Fitting a nanobody to a YhbY family protein

A glutamate juts from a helix of our target, a putative RNA-binding protein of the YhbY family from Erysipelothrix. Threonine, tyrosine and arginine side chains from the starting nanobody all converge on it.

Target sequence: MLSKDQKKELKRISHEEKTTVFIGKNGLTETVYETFETSMLAHNLVKVSIQKNSDVTILEAVEAFEDRFSCDLVSKIGRVAVFYRFSKNGRIKV

Starting nanobody: DVQLVESGGGLVQAGGSLRLSCAASGFPVDYRTAYWGRQAPGKGREWVSGISASGLVTAYASSVKGRFTISRDNAKNTLYLQMNNLKPEDTALYYCAKRRPGNPNLFYWGQGTQVTVSS

Predicted structure:
């Protein structure tokens, strides 16, 4: 589990990151999962936006991504959730 | 060996408050999204509230929103439900739940704690 200070630093870093995963009308599709994994492998910090036309709640998305990809929710602002996964060779280290 | 044990139920008058606790053991509560559910006499199970592992995301059923507050203390592996402005229709067996790792259809369940709200 990330410490309080680690979460603060990751939140600060995330302000400069682009959102790369979008959950829309079709919900939690295999394409969404593939995009999340690709982004997490490339950046180890991923922003996910749940679009207004989606029936997926933030809680549902958080549980699904944390379970499937063994990552941690770092912050949540409105409909945007930020996830981090430690990687020995990852771009972002805290 | 995950165990979930609820406490804090009881008899209360309408308009009153209760705070439920759910003690978890076996692995840290902060690894999993956790839930409160309830089952009224003669009715099916109803989802009440959920909270993410970090506590950053909470959600509530419309029937309890604004009256109930879910929280957790991951250092104590404990989940809470603060219930305010209780109504007779809130009478139910309240239980906590966590989804099992790797299987989206299986849950760890507590035995539940009874909440009875009188008129």
């Amino acid at each position: 589990m990330l410490s309080k200070d680690q979460k603060k630093e990751l939140k600060r870093i995330s302000h400069e990151e682009k959102t790369t995963v979008f959950i829309g009308k079709n919900g939690l599709t295999e394409t969404v999962y593939e995009t999340f994994e690709t982004s997490m492998l490339a950046h180890n910090l991923v922003k996910v936006s749940i679009q207004k036309n989606s029936d997926v709640t933030i809680l549902e998305a958080v549980e699904a991504f944390e379970d499937r990809f063994s990552c941690d929710l770092v912050s949540k602002i409105g409909r945007v959730a930020v996830f981090y996964r430690f990687s020995k060779n990852g771009r972002i280290k805290v | 060996d995950v165990q979930l044990v609820e406490s804090g139920g009881g008899l209360v008058q309408a308009g009153g408050s209760l705070r439920l606790s759910c003690a978890a053991s076996g692995f840290p509560v902060d690894y999993r999204t956790a839930y409160w559910g309830r089952q009224a006499p003669g009715k099916g199970r109803e989802w009440v509230s959920g909270i993410s592992a970090s506590g950053l995301v909470t959600a509530y059923a419309s029937s309890v929103k604004g009256r109930f507050t879910i929280s957790r203390d991951n250092a104590k592996n404990t989940l809470y439900l603060q219930m305010n402005n209780l109504k007779p229709e809130d009478t139910a067996l309240y239980y906590c739940a966590k989804r099992r790792p790797g299987n989206p259809n299986l849950f760890y369940w507590g035995q539940g704690t009874q909440v009875t709200v009188s008129s």

Every verdict on binding here comes from a calculation, and the structures too are computed, not measured. Numbering runs sequentially along each chain. Each mutant is built on the working design, the best nanobody so far, and compared with it. All mutations are in the nanobody, whose binding loops are CDR1, CDR2 and CDR3.

Gly50 in CDR2 only grazes target Leu59. Is p.Gly50Phe beneficial, detrimental or neutral?

Prediction: Highly detrimental. No reliable bound structure emerges, perhaps because a phenyl ring cannot fit where glycine sat.

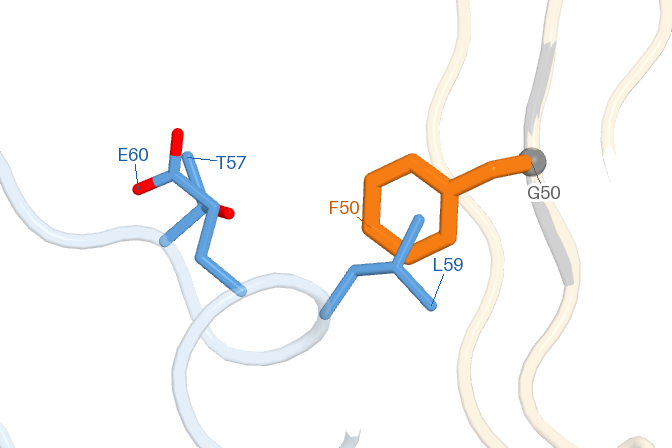
Here p.Gly50Phe is overlaid on the earlier pose near target Thr57, Leu59 and Glu60, with the old residue gray, the new one orange and the target blue. Only one of the repeated predictions is pictured each time, with dashes for its possible hydrogen bonds; a bond that most other predictions lack is treated as absent in the text.

Asp30 in CDR1 brushes target Met1, while Leu56 in CDR2 rests on the target strand at Leu73, Val74 and Ser75. Is p.Asp30Ser with p.Leu56Asp a gain, a loss or a wash?

Prediction: A large loss, with no convincing docking. A charge replacing the greasy leucine is the likelier cause, though the pair leaves that open.

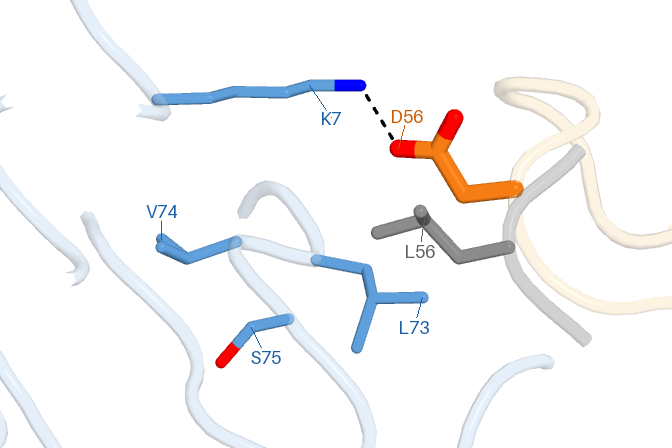
The p.Leu56Asp mutation beside target Lys7, Leu73, Val74 and Ser75.

Val57 in CDR2 nestles against target Ile58, Leu59 and Lys76. Does p.Val57Pro reduce binding?

Prediction: Yes, sharply. The nanobody's placement becomes uncertain. Proline restricts the backbone and lacks an amide hydrogen, so it may distort CDR2.

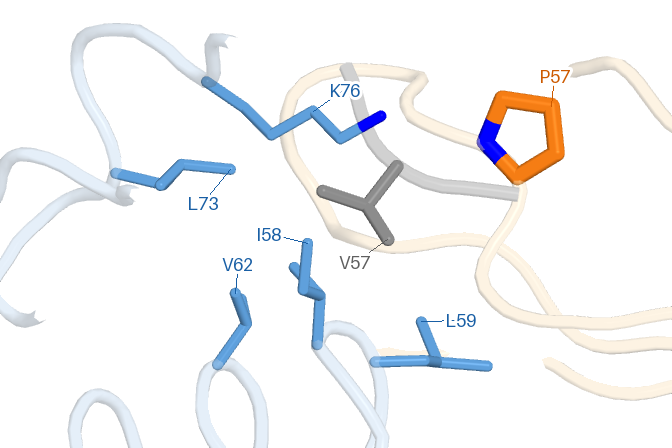
An overlay of p.Val57Pro on the earlier pose, near target Ile58, Leu59 and Lys76.

Arg32 in CDR1 forms a salt bridge with target Asp67, and Leu56 lies on the target strand. Do p.Arg32Gln and p.Leu56Asp make a stronger or weaker binder?

Prediction: Much weaker, with no dependable complex. Both mutations make the nanobody more negative, which probably suits this acidic site poorly.

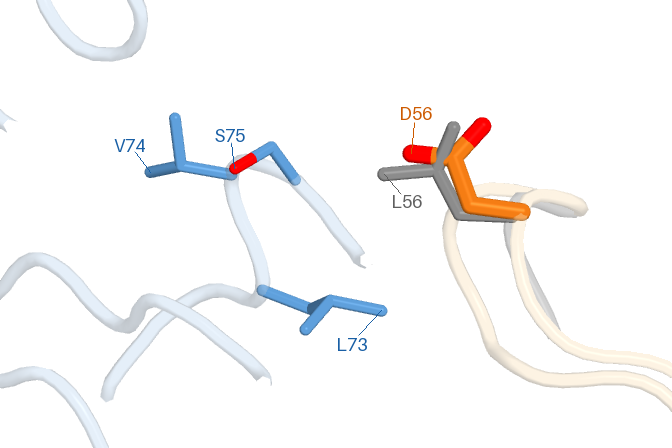
An overlay of p.Leu56Asp on the earlier pose, near target Leu73, Val74 and Ser75.

In CDR1, Asp30 skims target Met1 and Ala34 makes no lasting contact. Is p.Asp30Ser with p.Ala34Met harmful or helpful?

Prediction: Helpful, apparently, and both enter the working design. Neither new residue steadily touches the target, so contacts do not explain the gain.

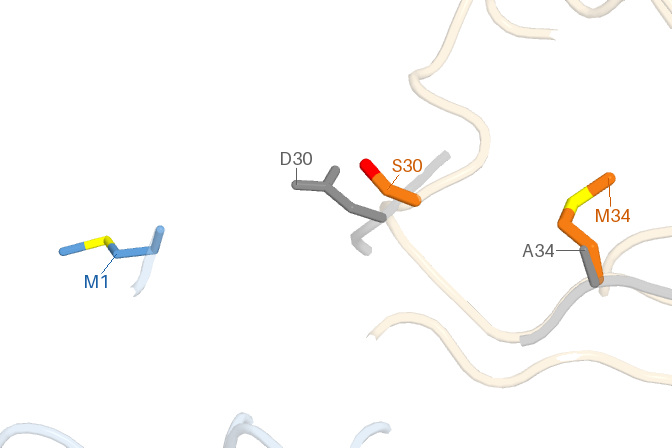
The p.Asp30Ser and p.Ala34Met mutations with target Met1.

Leu56 still covers the target strand, while Leu106 in CDR3 has no regular target partner. What is the outcome of p.Leu56Asp with p.Leu106Lys?

Prediction: A steep reduction in binding, without a trustworthy pose. Asp56 has now fared badly with three different companions, making it the chief suspect.

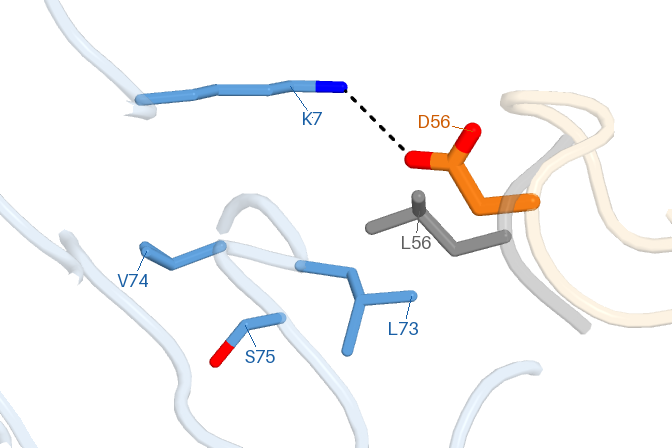
The p.Leu56Asp mutation near target Lys7 and Leu73 through Ser75.

Thr33 in CDR1 sits against target Leu59 and Glu63, the glutamate we began with, and Arg99 in CDR3 salt-bridges that same Glu63. Which label fits p.Thr33Pro with p.Arg99Glu: beneficial, detrimental or neutral?

Prediction: Severely detrimental. No clear binding mode remains. Glu99 would plausibly repel the target glutamate, and proline could also bend CDR1.

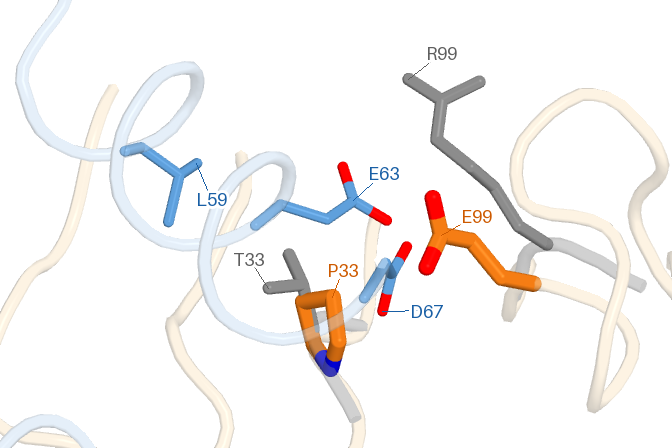
An overlay of p.Thr33Pro and p.Arg99Glu on the earlier pose, near target Leu59, Glu63 and Asp67.

Val29 in CDR1 has no persistent contact, and Ser52 in CDR2 just reaches target Leu59, Val62 and Leu73. A quick check on p.Val29Phe with p.Ser52Asn: gain, loss or wash?

Prediction: A gain, and both are kept. Asn52 leans on target Val62 and hydrogen-bonds to Glu66, probably thanks to its longer reach. Phe29 makes no steady contact but could contribute indirectly.

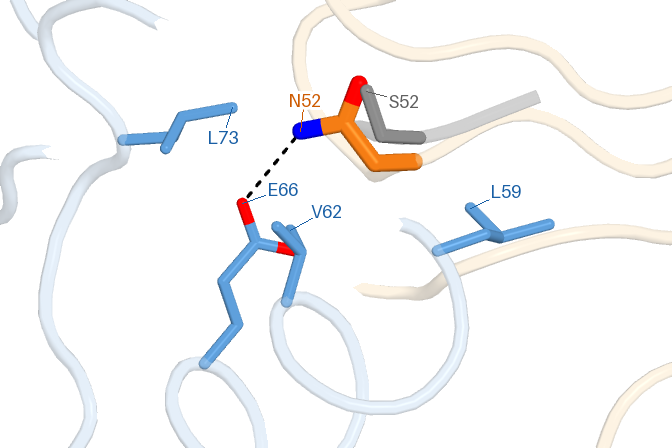
The p.Ser52Asn mutation among target Leu59, Val62, Glu66 and Leu73.

Arg32 pairs with target Asp67, and Val57 occupies the patch around target Leu59. Does p.Arg32Val with p.Val57Thr reduce binding?

Prediction: Yes, greatly, and the docking is unresolved. Valine cannot form the salt bridge, and threonine brings a hydroxyl to an oily surface. Either could be responsible.

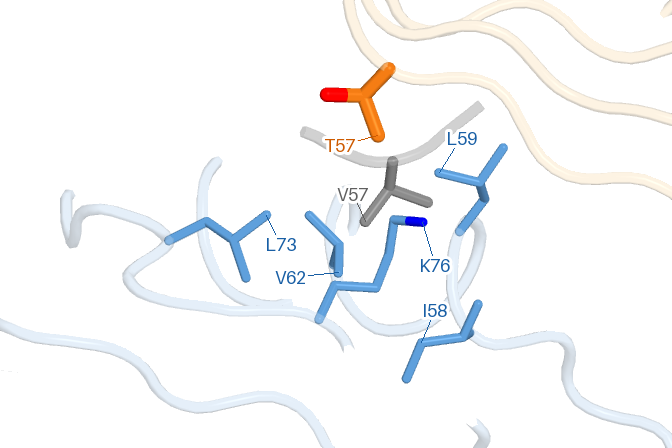
The p.Val57Thr mutation beside target Ile58, Leu59 and Lys76.

Tyr31 in CDR1 lightly touches target Met1 and Asp67. Is the p.Tyr31Arg mutant stronger or weaker than the working design?

Prediction: Stronger, so it becomes the working design. Arg31 salt-bridges target Asp72 and hydrogen-bonds to the backbone of Ser70 and Cys71. Its long, positive side chain seems well matched to these oxygens. The backbone of nanobody Ala53 also gains a hydrogen bond to target Glu66.

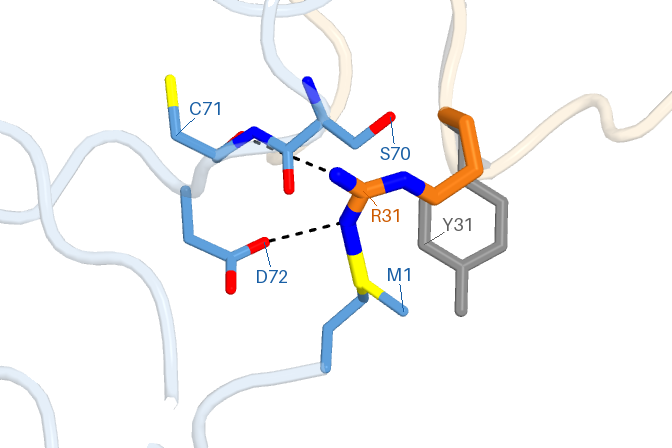
The p.Tyr31Arg mutation with target Met1, Ser70, Cys71 and Asp72.

Tyr35 in CDR1 presses against target Glu63 and hydrogen-bonds to it. Is p.Tyr35Lys harmful or helpful?

Prediction: Neither, apparently, so tyrosine stays. Lys35 forms a salt bridge with Glu63, while nanobody Arg31 loses its bond to target Cys71. The changes may roughly cancel.

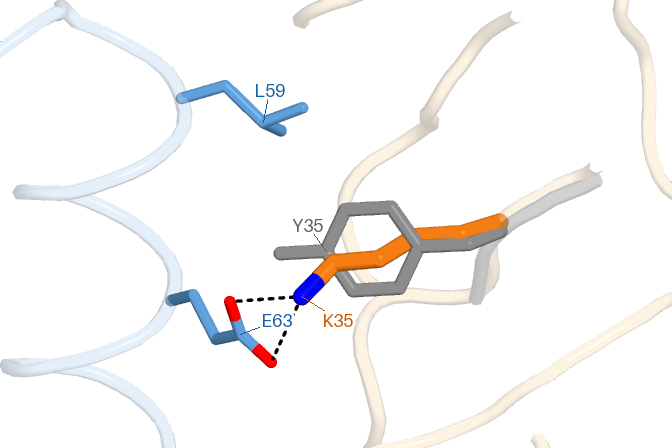
The p.Tyr35Lys mutation beside target Leu59 and Glu63.

Leu56 now contacts target Leu73 and Ser75. What does p.Leu56Trp do to binding?

Prediction: A reduction. Tryptophan keeps those contacts and adds target Val74, but nanobody Arg31 loses its bonds to the target backbone. The bulky ring may nudge the nanobody out of position.

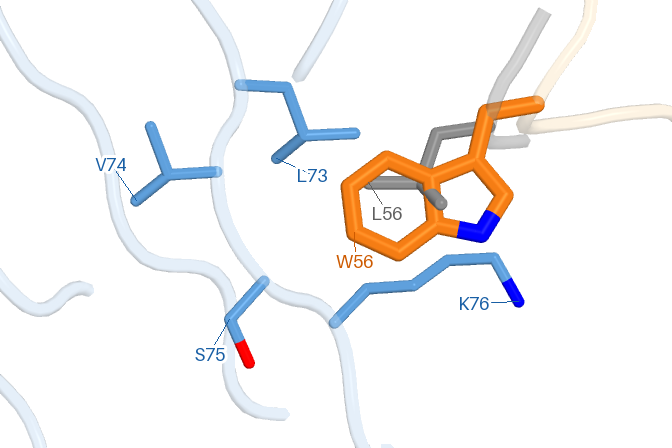
The p.Leu56Trp mutation along target Leu73 through Lys76.

Arg32 lies against its salt-bridge partner, target Asp67, and Thr33 meets target Leu59 and Glu63. Is p.Arg32Asn with p.Thr33Tyr beneficial, detrimental or neutral?

Prediction: Very detrimental, leaving no credible bound arrangement. A lost charge pair, crowding by tyrosine, or both could explain it.

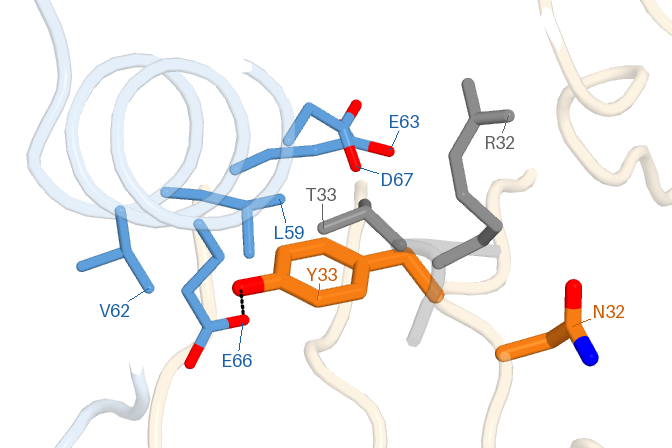
The p.Arg32Asn and p.Thr33Tyr mutations near target Leu59, Glu63 and Asp67.

Gly50 grazes target Leu59, while Asn52 engages target Val62 and Glu66. Is p.Gly50Trp with p.Asn52His a gain, a loss or a wash?

Prediction: A heavy loss, with no settled pose. This echoes Phe50 and suggests that space is tight there, although His52 may share the blame.

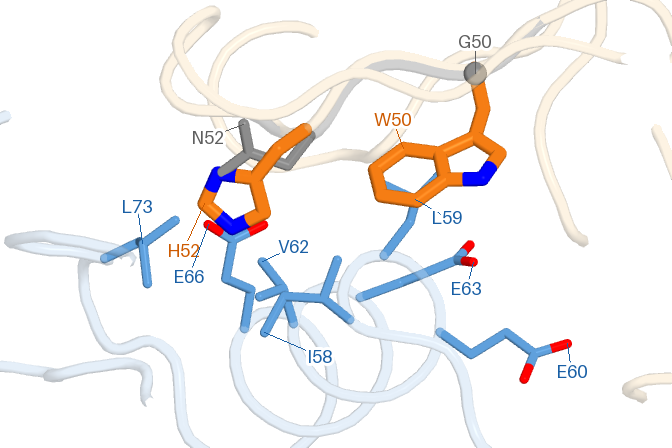
An overlay of p.Gly50Trp and p.Asn52His on the earlier pose, near target Leu59, Val62 and Glu66.

Asn103 in CDR3 has no consistent contact with the target. Does p.Asn103His reduce binding?

Prediction: No, binding holds. Histidine finds no partner either, which probably explains the tie, and it is not adopted.

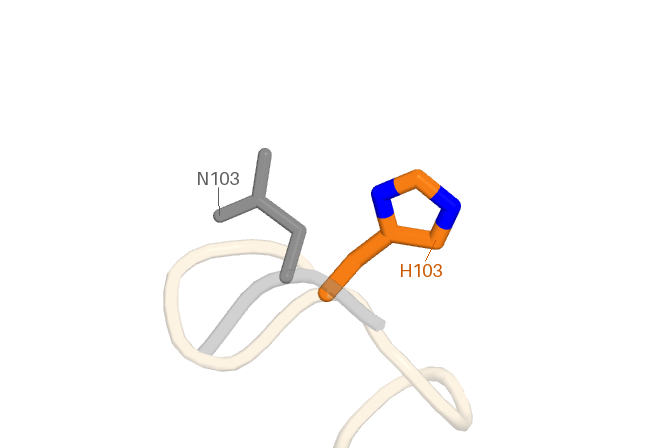
The p.Asn103His mutation, with no target residue near enough to draw.

Ser54 in CDR2 brushes target Lys7, and Val57 rests on target Leu59 and Lys76. Do p.Ser54Thr and p.Val57Gln make a stronger or weaker binder?

Prediction: Far weaker, and the complex cannot be modelled reliably. Glutamine's polar amide may suit the oily patch poorly, though Thr54 cannot be cleared.

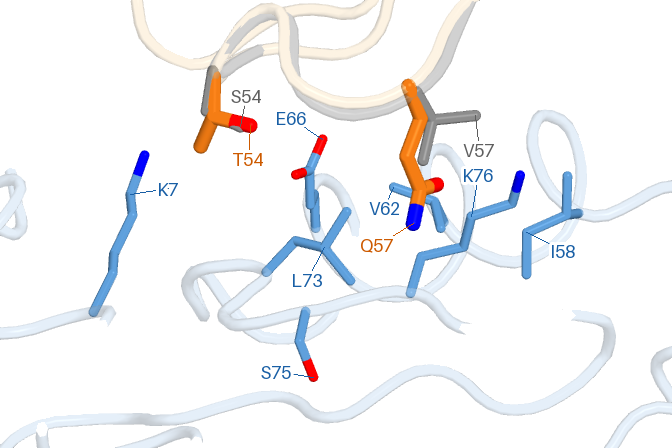
An overlay of p.Ser54Thr and p.Val57Gln on the earlier pose, near target Lys7, Ile58 and Lys76.

Arg31 holds target Asp72 and the backbone of Ser70 and Cys71. Is p.Arg31Ser harmful or helpful?

Prediction: Harmful, apparently. Ser31 merely skims target Asp67. Short and uncharged, it presumably cannot replace arginine's bonds.

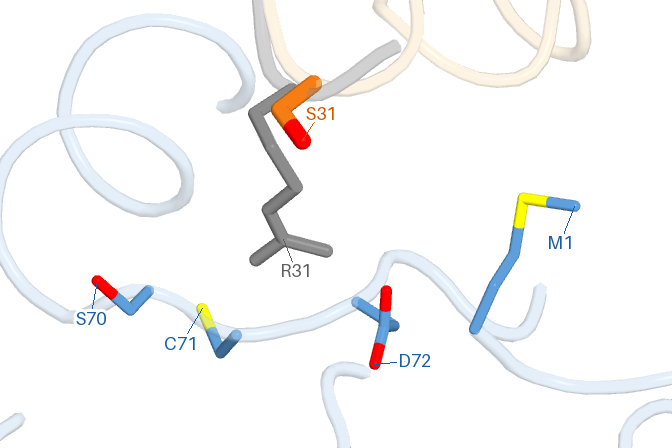
The p.Arg31Ser mutation with target Met1, Ser70, Cys71 and Asp72.

Thr33 touches target Leu59 and Glu63, and Asn52 meets target Val62 and Glu66. What is the outcome of p.Thr33Gln with p.Asn52Val?

Prediction: A large reduction in binding. Gln33 keeps threonine's contacts and hydrogen-bonds to the backbone of target Leu59, while nanobody Leu56 picks up target Val74. But Val52 retains only target Val62, Arg31 loses its bonds to the target backbone, and Tyr35 no longer presses on target Glu63. The losses seem to outweigh the additions.

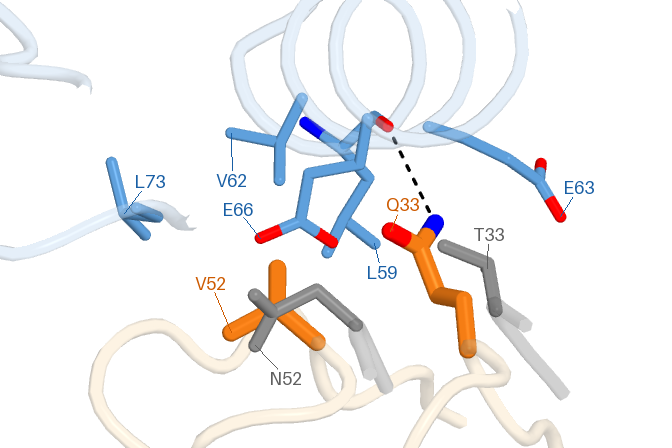
The p.Thr33Gln and p.Asn52Val mutations near target Leu59, Val62, Glu63 and Glu66.

Ala53 in CDR2 bonds through its backbone to target Glu66, and Val57 contacts target Leu59 and Lys76. Is p.Ala53His with p.Val57Tyr beneficial, detrimental or neutral?

Prediction: Neutral, so neither is kept. His53 rests on target Glu66 and hydrogen-bonds to Asp72, while Tyr57 spreads over target Ile58, Leu59, Leu73 and Lys76. Nanobody Tyr35 and Leu56 add packing too, but Arg31 loses its bond to target Ser70, which may offset the broader contact.

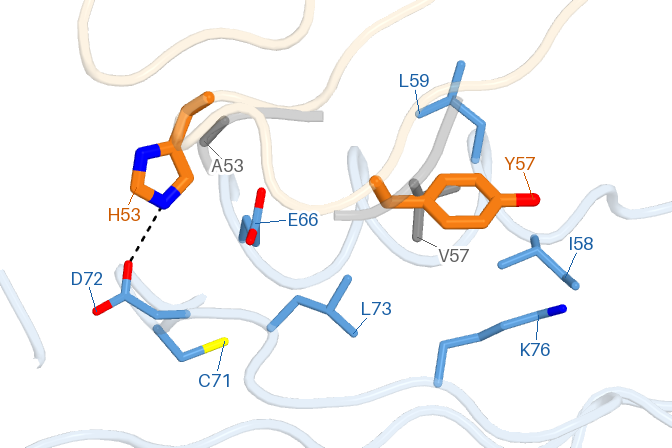
The p.Ala53His and p.Val57Tyr mutations near target Leu59, Glu66, Asp72 and Lys76.

The best design overall carries p.Val29Phe, p.Asp30Ser, p.Tyr31Arg, p.Ala34Met and p.Ser52Asn. It is predicted to bind far better than the start, through a confidently modelled interface.

Final nanobody: DVQLVESGGGLVQAGGSLRLSCAASGFPFSRRTMYWGRQAPGKGREWVSGINASGLVTAYASSVKGRFTISRDNAKNTLYLQMNNLKPEDTALYYCAKRRPGNPNLFYWGQGTQVTVSS

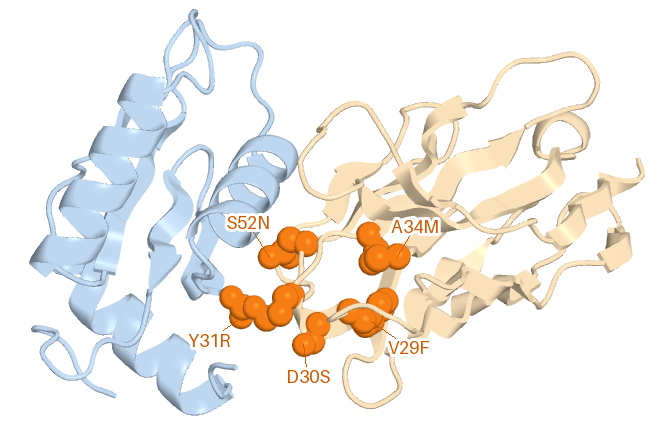
The final complex, with the target pale blue, the nanobody pale orange and side chains that differ from the start as orange spheres.

So what does this target want? The predictions favor positive or hydrogen-bonding partners for its acidic residues: Arg31 for target Asp72 and the neighbouring backbone, Arg32 for target Asp67, Asn52 and the Ala53 backbone for target Glu66, and Arg99 with tyrosine or lysine at position 35 for target Glu63. The case for Arg31 is clearest, since single mutations tested both its arrival and its removal.

They also favor moderately sized side chains on the oily surface: Leu56 on the target strand, and nanobody Thr33, Val57 and Ala59 around target Leu59. Tyrosine is tolerated at position 57, at least alongside His53. They disfavor large rings at nanobody positions 50 and 56 and proline at 57. On the less certain evidence of paired mutations, they also argue against aspartate at 56, threonine or glutamine at 57, and giving up Arg32, Thr33, Asn52 or Arg99.